The starting design is a 63-residue helical minibinder, modelled with its N-terminus and second helix resting against a largely helical, acidic face of its target, a eukaryotic translation initiation factor 4 gamma 1-like protein from Bilateria.

The starting binder: MAKKMIEKLENLIERARNGEISEEFKARARKQISLVEKFAKESPKKPELKKLISILEKLLAAA

The target: MCLCVQANLDEQQMSSNMLVRALMTCICQSAIIYETPNKVDAAKISKRAKVLQKYLSDDKKELQALYALQALMVELEQPANLLRMFFDSLYDEDVIKEEAFYKWESSKDPAEQQGKGVALKSVTAFFTWLREAEDEDESDNS

The two are predicted to dock like this:
Amino acid sequence: MCLCVQANLDEQQMSSNMLVRALMTCICQSAIIYETPNKVDAAKISKRAKVLQKYLSDDKKELQALYALQALMVELEQPANLLRMFFDSLYDEDVIKEEAFYKWESSKDPAEQQGKGVALKSVTAFFTWLREAEDEDESDNS
Amino acid sequence: MAKKMIEKLENLIERARNGEISEEFKARARKQISLVEKFAKESPKKPELKKLISILEKLLAAA
Repeated sequence: MCLCVQANLDEQQMSSNMLVRALMTCICQSAIIYETPNKVDAAKISKRAKVLQKYLSDDKKELQALYALQALMVELEQPANLLRMFFDSLYDEDVIKEEAFYKWESSKDPAEQQGKGVALKSVTAFFTWLREAEDEDESDNS
Repeated sequence: MAKKMIEKLENLIERARNGEISEEFKARARKQISLVEKFAKESPKKPELKKLISILEKLLAAA
């Protein structure tokens, strides 16, 4: 096993990950409506959904985008319900799919634990709905 | 979440109009109505969701 090859892949992966994180952060920050409580302008997410879909080309990139959102919530000092509103919009626009949301939910990556507990609590209803929708298993009637 | 709920209800309505009305289909449709009522109470799309539910319920009752 060659650690040098893995380190080179990790460096290329990290550069691509940083681009995805910067893109997600920029777009999401631009969509915040600073009212009491803060809200998400879903139209701004919808207008940029194709760009996000292009750069979030697999579930690993989608997970990086979710980590960027998690870090944004920490920076904003955890505004009420804001993360859930982003999850709702990102799922509705097919920017982020179930697999990546579940990977984020279960992730134990030590580098990405800041703010995770508060973030998880803030999106409990989103995940409860997501699981209950899957329990019907209607999509398997293909 | 709300857009996905709309898409699911629209699919169920189309399937009901195409004659896919079995007891299993009715149970699945009722479950989807229940999920919308449980999770979309404060959604700005609630009026559209209620309209779709009404249409679906009429189709299920007609079968």

The structures and effects on binding described here are a prediction model's educated guesses, not measurements.

At the binder's tip, Met1 lies against the target's Asp88 and Trp129, and Met5 also touches Trp129. The binder's first few residues offer backbone hydrogen bonds to target Asp92, while its Lys3 and Lys4 form salt bridges with target Glu93 and Asp94. From the second helix, Lys31 meets target Glu136, Leu35 meets Glu132, and Phe39 sits on Thr128 and Trp129. Each step changes the best binder so far, called the parent.

What does K3W/M5I do to the first helix? Lys3 contacts the target's Asp92 and pairs with Glu93, and Met5 leans on target Trp129. Predicted affinity decreases, so the parent stays. The variant cannot be placed on the target with confidence. A lost charge pair or a poorly fitting branched isoleucine could be responsible, but this step cannot separate them.

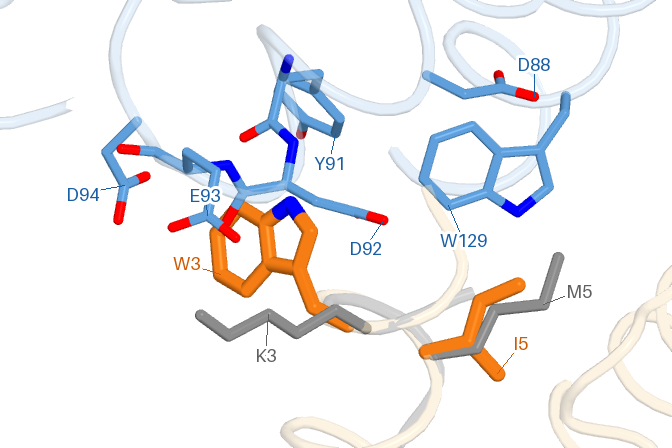
K3W/M5I laid onto the parent's pose near target Asp92, Glu93 and Trp129, with old side chains in gray, new ones in orange and target residues in blue. These views use one predicted model apiece and draw its polar contacts as dashes; the text goes by what most predictions agree on, which may be fewer bonds.

How does R28Q/K46Y fare? Arg28, in the binder's second helix, only grazes target Glu136, and Lys46, in the third, has no lasting contact. Predicted binding is improved, and both changes carry forward. Gln28 still just brushes Glu136 and Tyr46 finds no steady partner, so the contacts do not explain the gain.

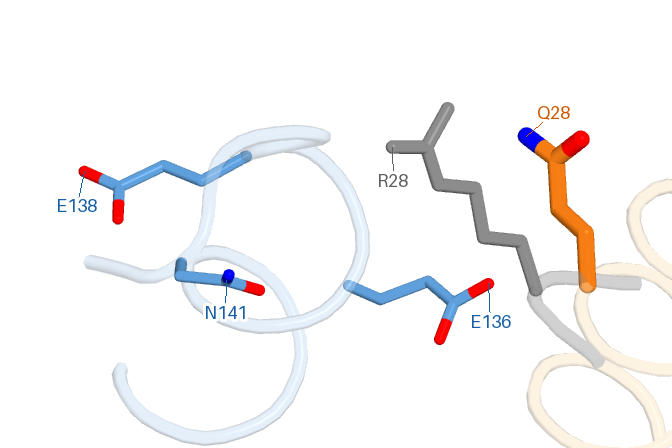
R28Q beside target Glu136, Glu138 and Asn141.

What about two asparagines, A2N/Q28N? The binder's Ala2 hydrogen bonds through its backbone to target Asp92, and Gln28 lies at the edge of target Glu136. Predicted binding is essentially unchanged, and the parent is kept. Asn2 preserves the backbone bond, which needs no particular side chain. Asn28 adds a hydrogen bond to target Asp140, perhaps worth little more than the bonds to water it replaces.

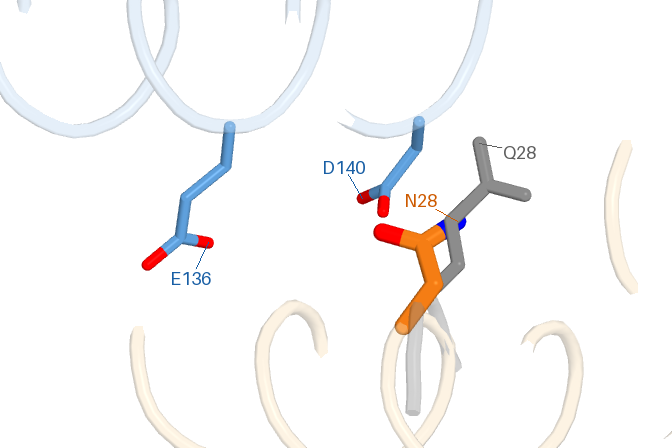
Q28N with target Glu136 and Asp140.

What happens with K31Y/F39W on the second helix? Lys31 rests on target Glu136, and Phe39 in this parent touches target Thr128, Trp129 and Glu132. Predicted affinity stays about level, and neither change is adopted. Tyr31 keeps the Glu136 contact and hydrogen bonds to the backbone of Glu132. Trp39 retains the old contacts, reaches target Ala125 and also bonds to Glu132. Meanwhile, binder Met1 stops packing against target Asp88, so gains in one place may be offset in another.

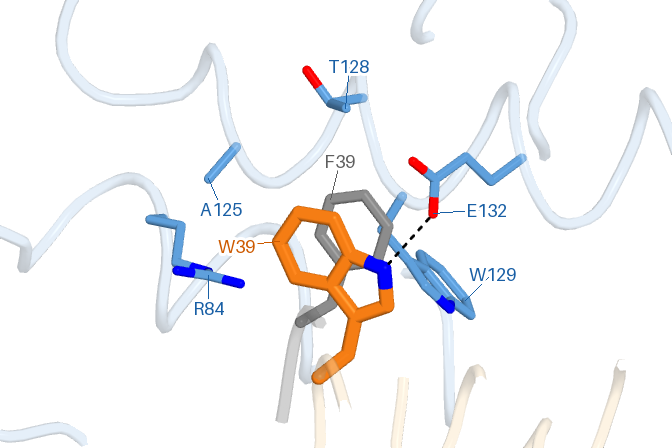
F39W among target Arg84, Ala125, Thr128, Trp129 and Glu132.

And if that position turns polar, with F39Q? This replaces the ring lying across target Thr128, Trp129 and Glu132 with an amide. The change is expected to reduce affinity sharply and is dropped. No reliable bound pose emerges. Since the variant with tryptophan here held level, the likely requirement is a broad nonpolar surface to cover this patch of target helix.

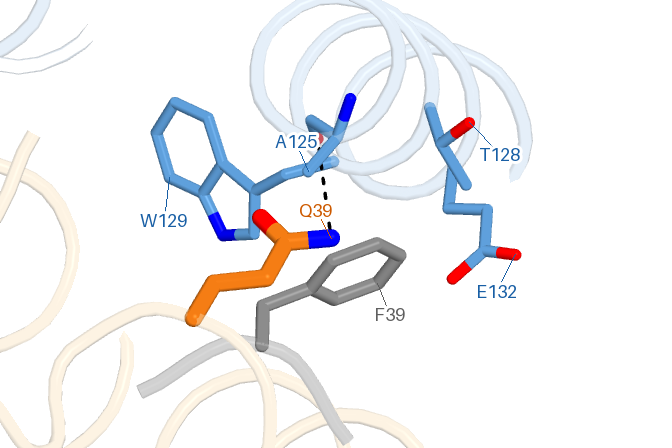
F39Q with target Ala125, Thr128, Trp129 and Glu132.

What does K3M do on its own? Binder Lys3 lies against target Asp92, bonds to it through the backbone and forms a salt bridge with Glu93. Predicted binding is greatly reduced, so lysine stays. Met3 keeps both Asp92 contacts and loses only the salt bridge. Methionine is roughly lysine's shape without the charge, which suggests that the charge is what counts beside these acidic residues.

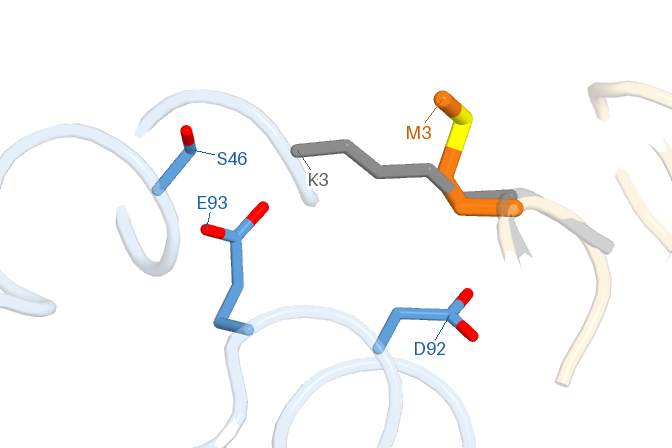
K3M near target Ser46, Asp92 and Glu93.

Where does A2G/Q28R lead? Ala2 contributes its backbone bond to target Asp92, and Gln28, which here reverts to the starting residue, hardly reaches target Glu136. Predicted affinity increases, making this the new parent. Gly2 keeps the backbone bond, while Arg28 lies along Glu136 and forms salt bridges with it and target Asp140. Those charge pairs are a plausible cause. However, the same arginine made little contact in the starting design, so glycine or the earlier Tyr46 may help it settle.

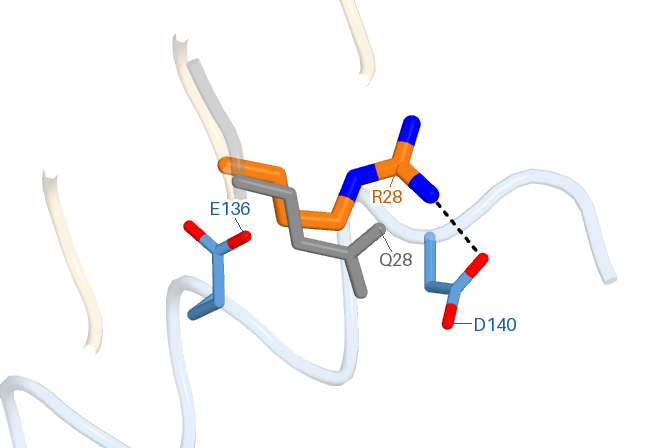
Q28R alongside target Glu136 and Asp140.

How does a swap between isomers, L35I, play out? Leu35, in the binder's second helix, presses against target Glu132. Predicted affinity decreases steeply, and the parent stands. Ile35 touches both Glu132 and Trp129 on the target, but the binder shifts: its Met1 picks up target Tyr91, Phe126 and Leu130, while its Phe39 loses Thr128 and Glu132. Branching close to the backbone probably alters how the helix sits, and the added contacts do not make up for it.

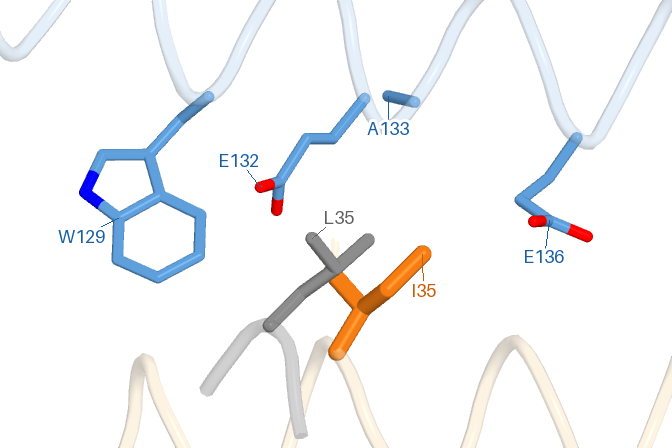
L35I with target Trp129, Glu132, Ala133 and Glu136.

What comes of R28K/K38F? Both binder residues make salt bridges, Arg28 with target Glu136 and Asp140, and Lys38 with target Glu132. The pair is expected to reduce affinity and is not kept. Lys28 still touches Glu136 but forms neither bridge, Phe38 has no stable contact, and binder Phe39 slips off Glu132. The lost charge pairs probably matter, though neither change can be blamed alone.

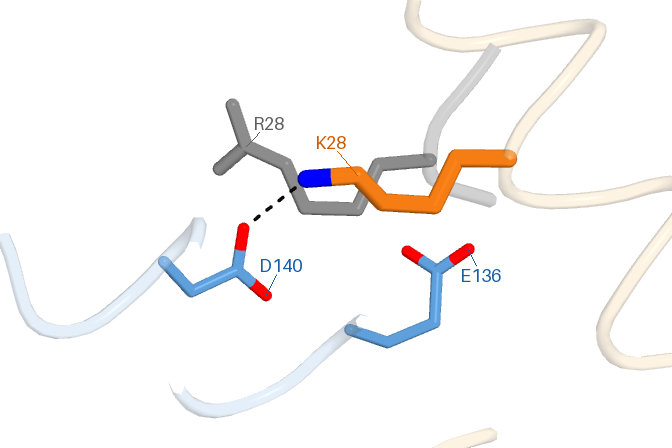
R28K next to target Glu136 and Asp140.

What if the change is K38R? The parent's Lys38 pairs with target Glu132 from the second helix. Predicted binding is improved, and Arg38 joins the parent. It makes the same salt bridge, while binder Phe39 gives up its own contact with Glu132. Arginine's flat guanidinium group may engage the carboxylate better than lysine's amine does, although the contacts alone show no clear advantage.

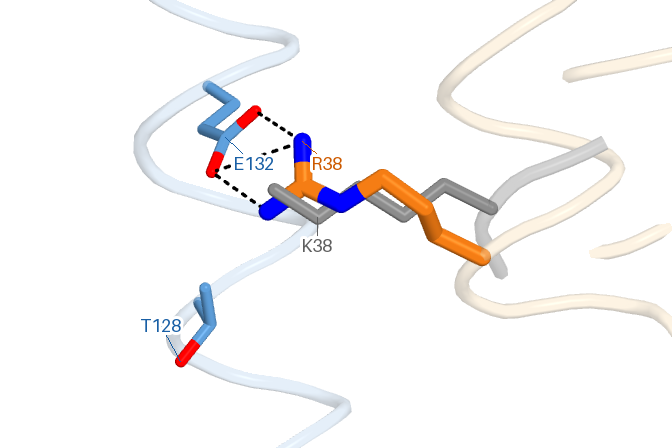
K38R with target Thr128 and Glu132.

How does the binder respond to M1V/Q32M? Met1 nestles against target Asp88 and Trp129, with backbone bonds to Asp88 and Asp92, while Gln32 in the second helix skims target Glu136. Predicted affinity decreases by a wide margin, and both changes are discarded. Val1 keeps the backbone bonds and the Trp129 contact, but trades packing against Asp88 for target Tyr91 and Phe126. Met32 remains peripheral, and binder Phe39 loses a backbone hydrogen bond to target Arg84. The shorter valine may seat the tip differently, though its effect is not isolated.

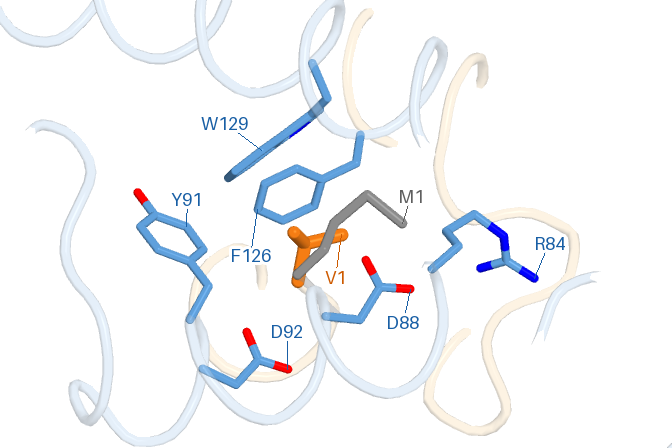
M1V among target Arg84, Asp88, Tyr91, Asp92, Phe126 and Trp129.

What does K45Y/K51A do in the third helix? Neither lysine has a steady contact with the target. The pair is expected to enhance affinity and is carried forward. Tyr45 only brushes target Ala42 and Asp92, and Ala51 has no lasting partner. Such light contact explains little, and an effect on the binder's own fold is also possible.

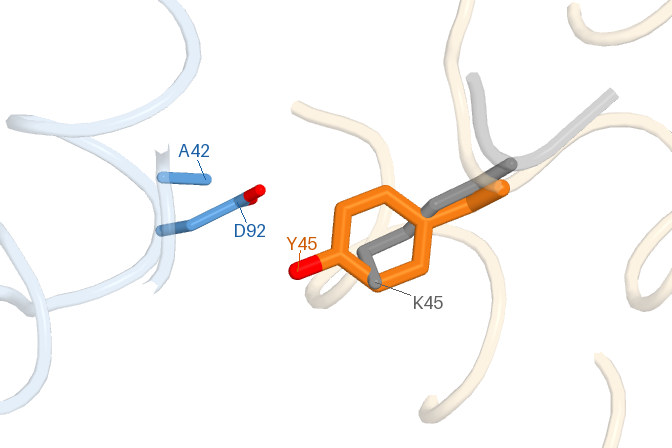
K45Y near target Ala42 and Asp92.

What follows from K4F/Y45H? Binder Lys4 lies against target Tyr91 and Asp92 and pairs with Asp94, while Tyr45 has its glancing contacts with Ala42 and Asp92. Predicted binding is strongly reduced, leaving the parent in place. Phe4 keeps Tyr91 and the backbone bond to Asp92 and reaches target Trp129, but the salt bridge is gone and the pose moves. His45 makes no steady contact. One reading is that Lys4's charge helps hold the first helix in register.

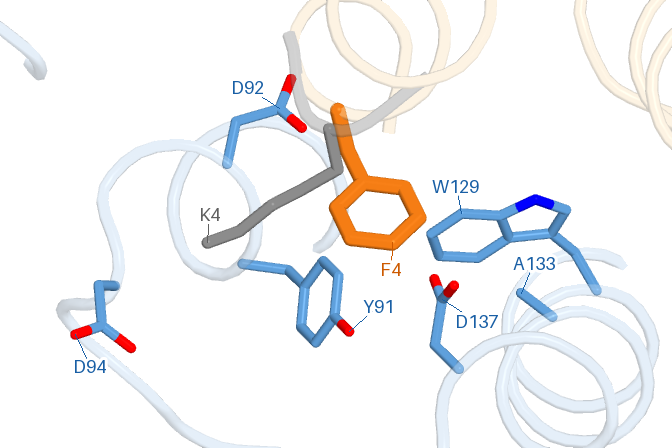
K4F with target Tyr91, Asp92, Asp94 and Trp129.

What happens when R38K/Y46K restores two original lysines? Arg38 pairs with target Glu132, and Tyr46 has no regular partner on the target. Predicted affinity decreases greatly, so arginine and tyrosine remain. Neither lysine holds a contact, and binder Phe39 loses its backbone bond to target Arg84. Lysine at 38 did reach Glu132 in an earlier parent, so arginine may simply be the more dependable partner. Tyr46 could also contribute indirectly.

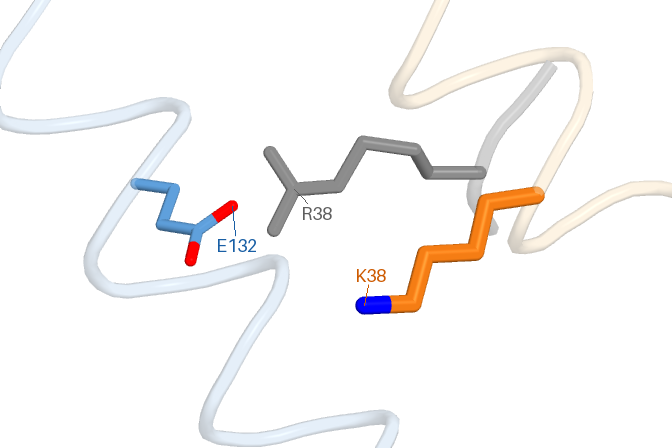
R38K beside target Glu132.

How about K4Y/L35H, one change in each of the first two helices? Lys4 touches target Tyr91 and Asp92 and bridges to Asp94, and Leu35 rests on target Glu132. The combination is expected to reduce affinity severely and is set aside. Its placement on the target is too uncertain to read contacts from. Removing a charge and putting a polar ring at a packing position could each do harm, in line with the earlier steps at these sites.

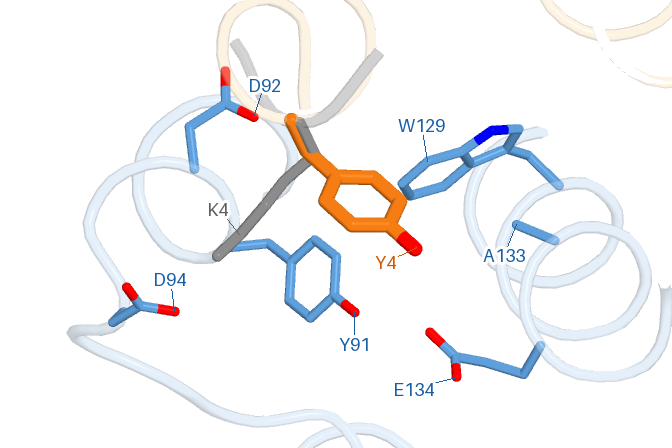
K4Y laid onto the parent's pose, near target Tyr91, Asp92, Asp94 and Trp129.

What is the effect of K3N/Y45I? Lys3 contacts target Asp92 and pairs with Glu93, while Tyr45 lightly touches target Ala42 and Asp92. Predicted binding is much reduced, and the parent is retained. Asn3 preserves the Asp92 contacts without the salt bridge, and Ile45 has no steady contact. Together with K3M, this suggests that neither a polar nor a nonpolar neutral residue replaces the charge, though losing Tyr45 may add to the cost.

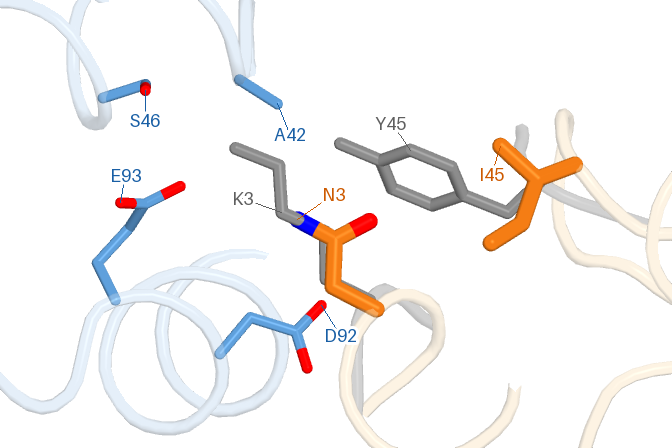
K3N/Y45I with target Ala42, Ser46, Asp92 and Glu93.

The best design overall is A2G/K38R/K45Y/K46Y/K51A, with position 28 back at its original arginine. Its predicted binding is far better than the starting design's, and its interface is modelled with confidence.

Its sequence: MGKKMIEKLENLIERARNGEISEEFKARARKQISLVERFAKESPYYPELKALISILEKLLAAA

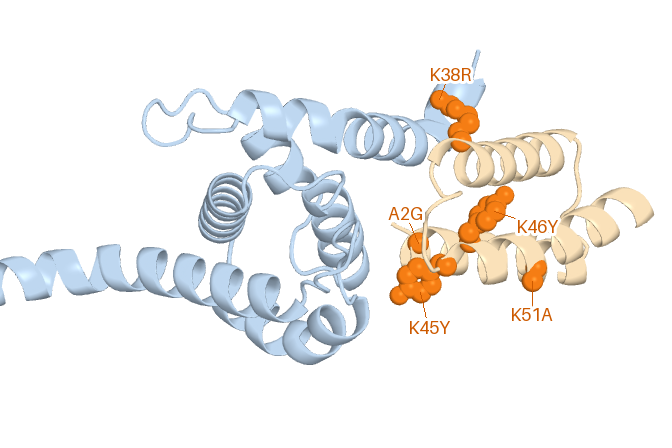
The whole final complex, with the target in pale blue, the binder in pale orange and side chains that differ from the start as orange spheres.

Against this target, the predictions favor positive charges placed to meet particular acidic residues: binder Lys3 for Glu93, Lys4 for Asp94, Arg38 for Glu132 and Arg28 for Glu136. Single changes support Lys3 and Arg38, while the evidence for the other two comes from paired changes. The binder's N-terminal backbone should stay free to hydrogen bond with target Asp88 and Asp92. On the third helix, tyrosines at 45 and 46 and alanine at 51 accompany better predictions, without a clear explanation at the interface.

Among the charges, the predictions favor well-fitted nonpolar side chains: binder Met1 and Met5 against target Trp129, leucine at 35 against Glu132, and an aromatic ring at 39 over Thr128 and Trp129. They argue against neutralizing the interface lysines, replacing that ring with a polar amide, or putting a beta-branched residue at 35, and possibly at 1 or 5. Extra contacts are not worth having when they cost a salt bridge or shift the binder from its modelled seat.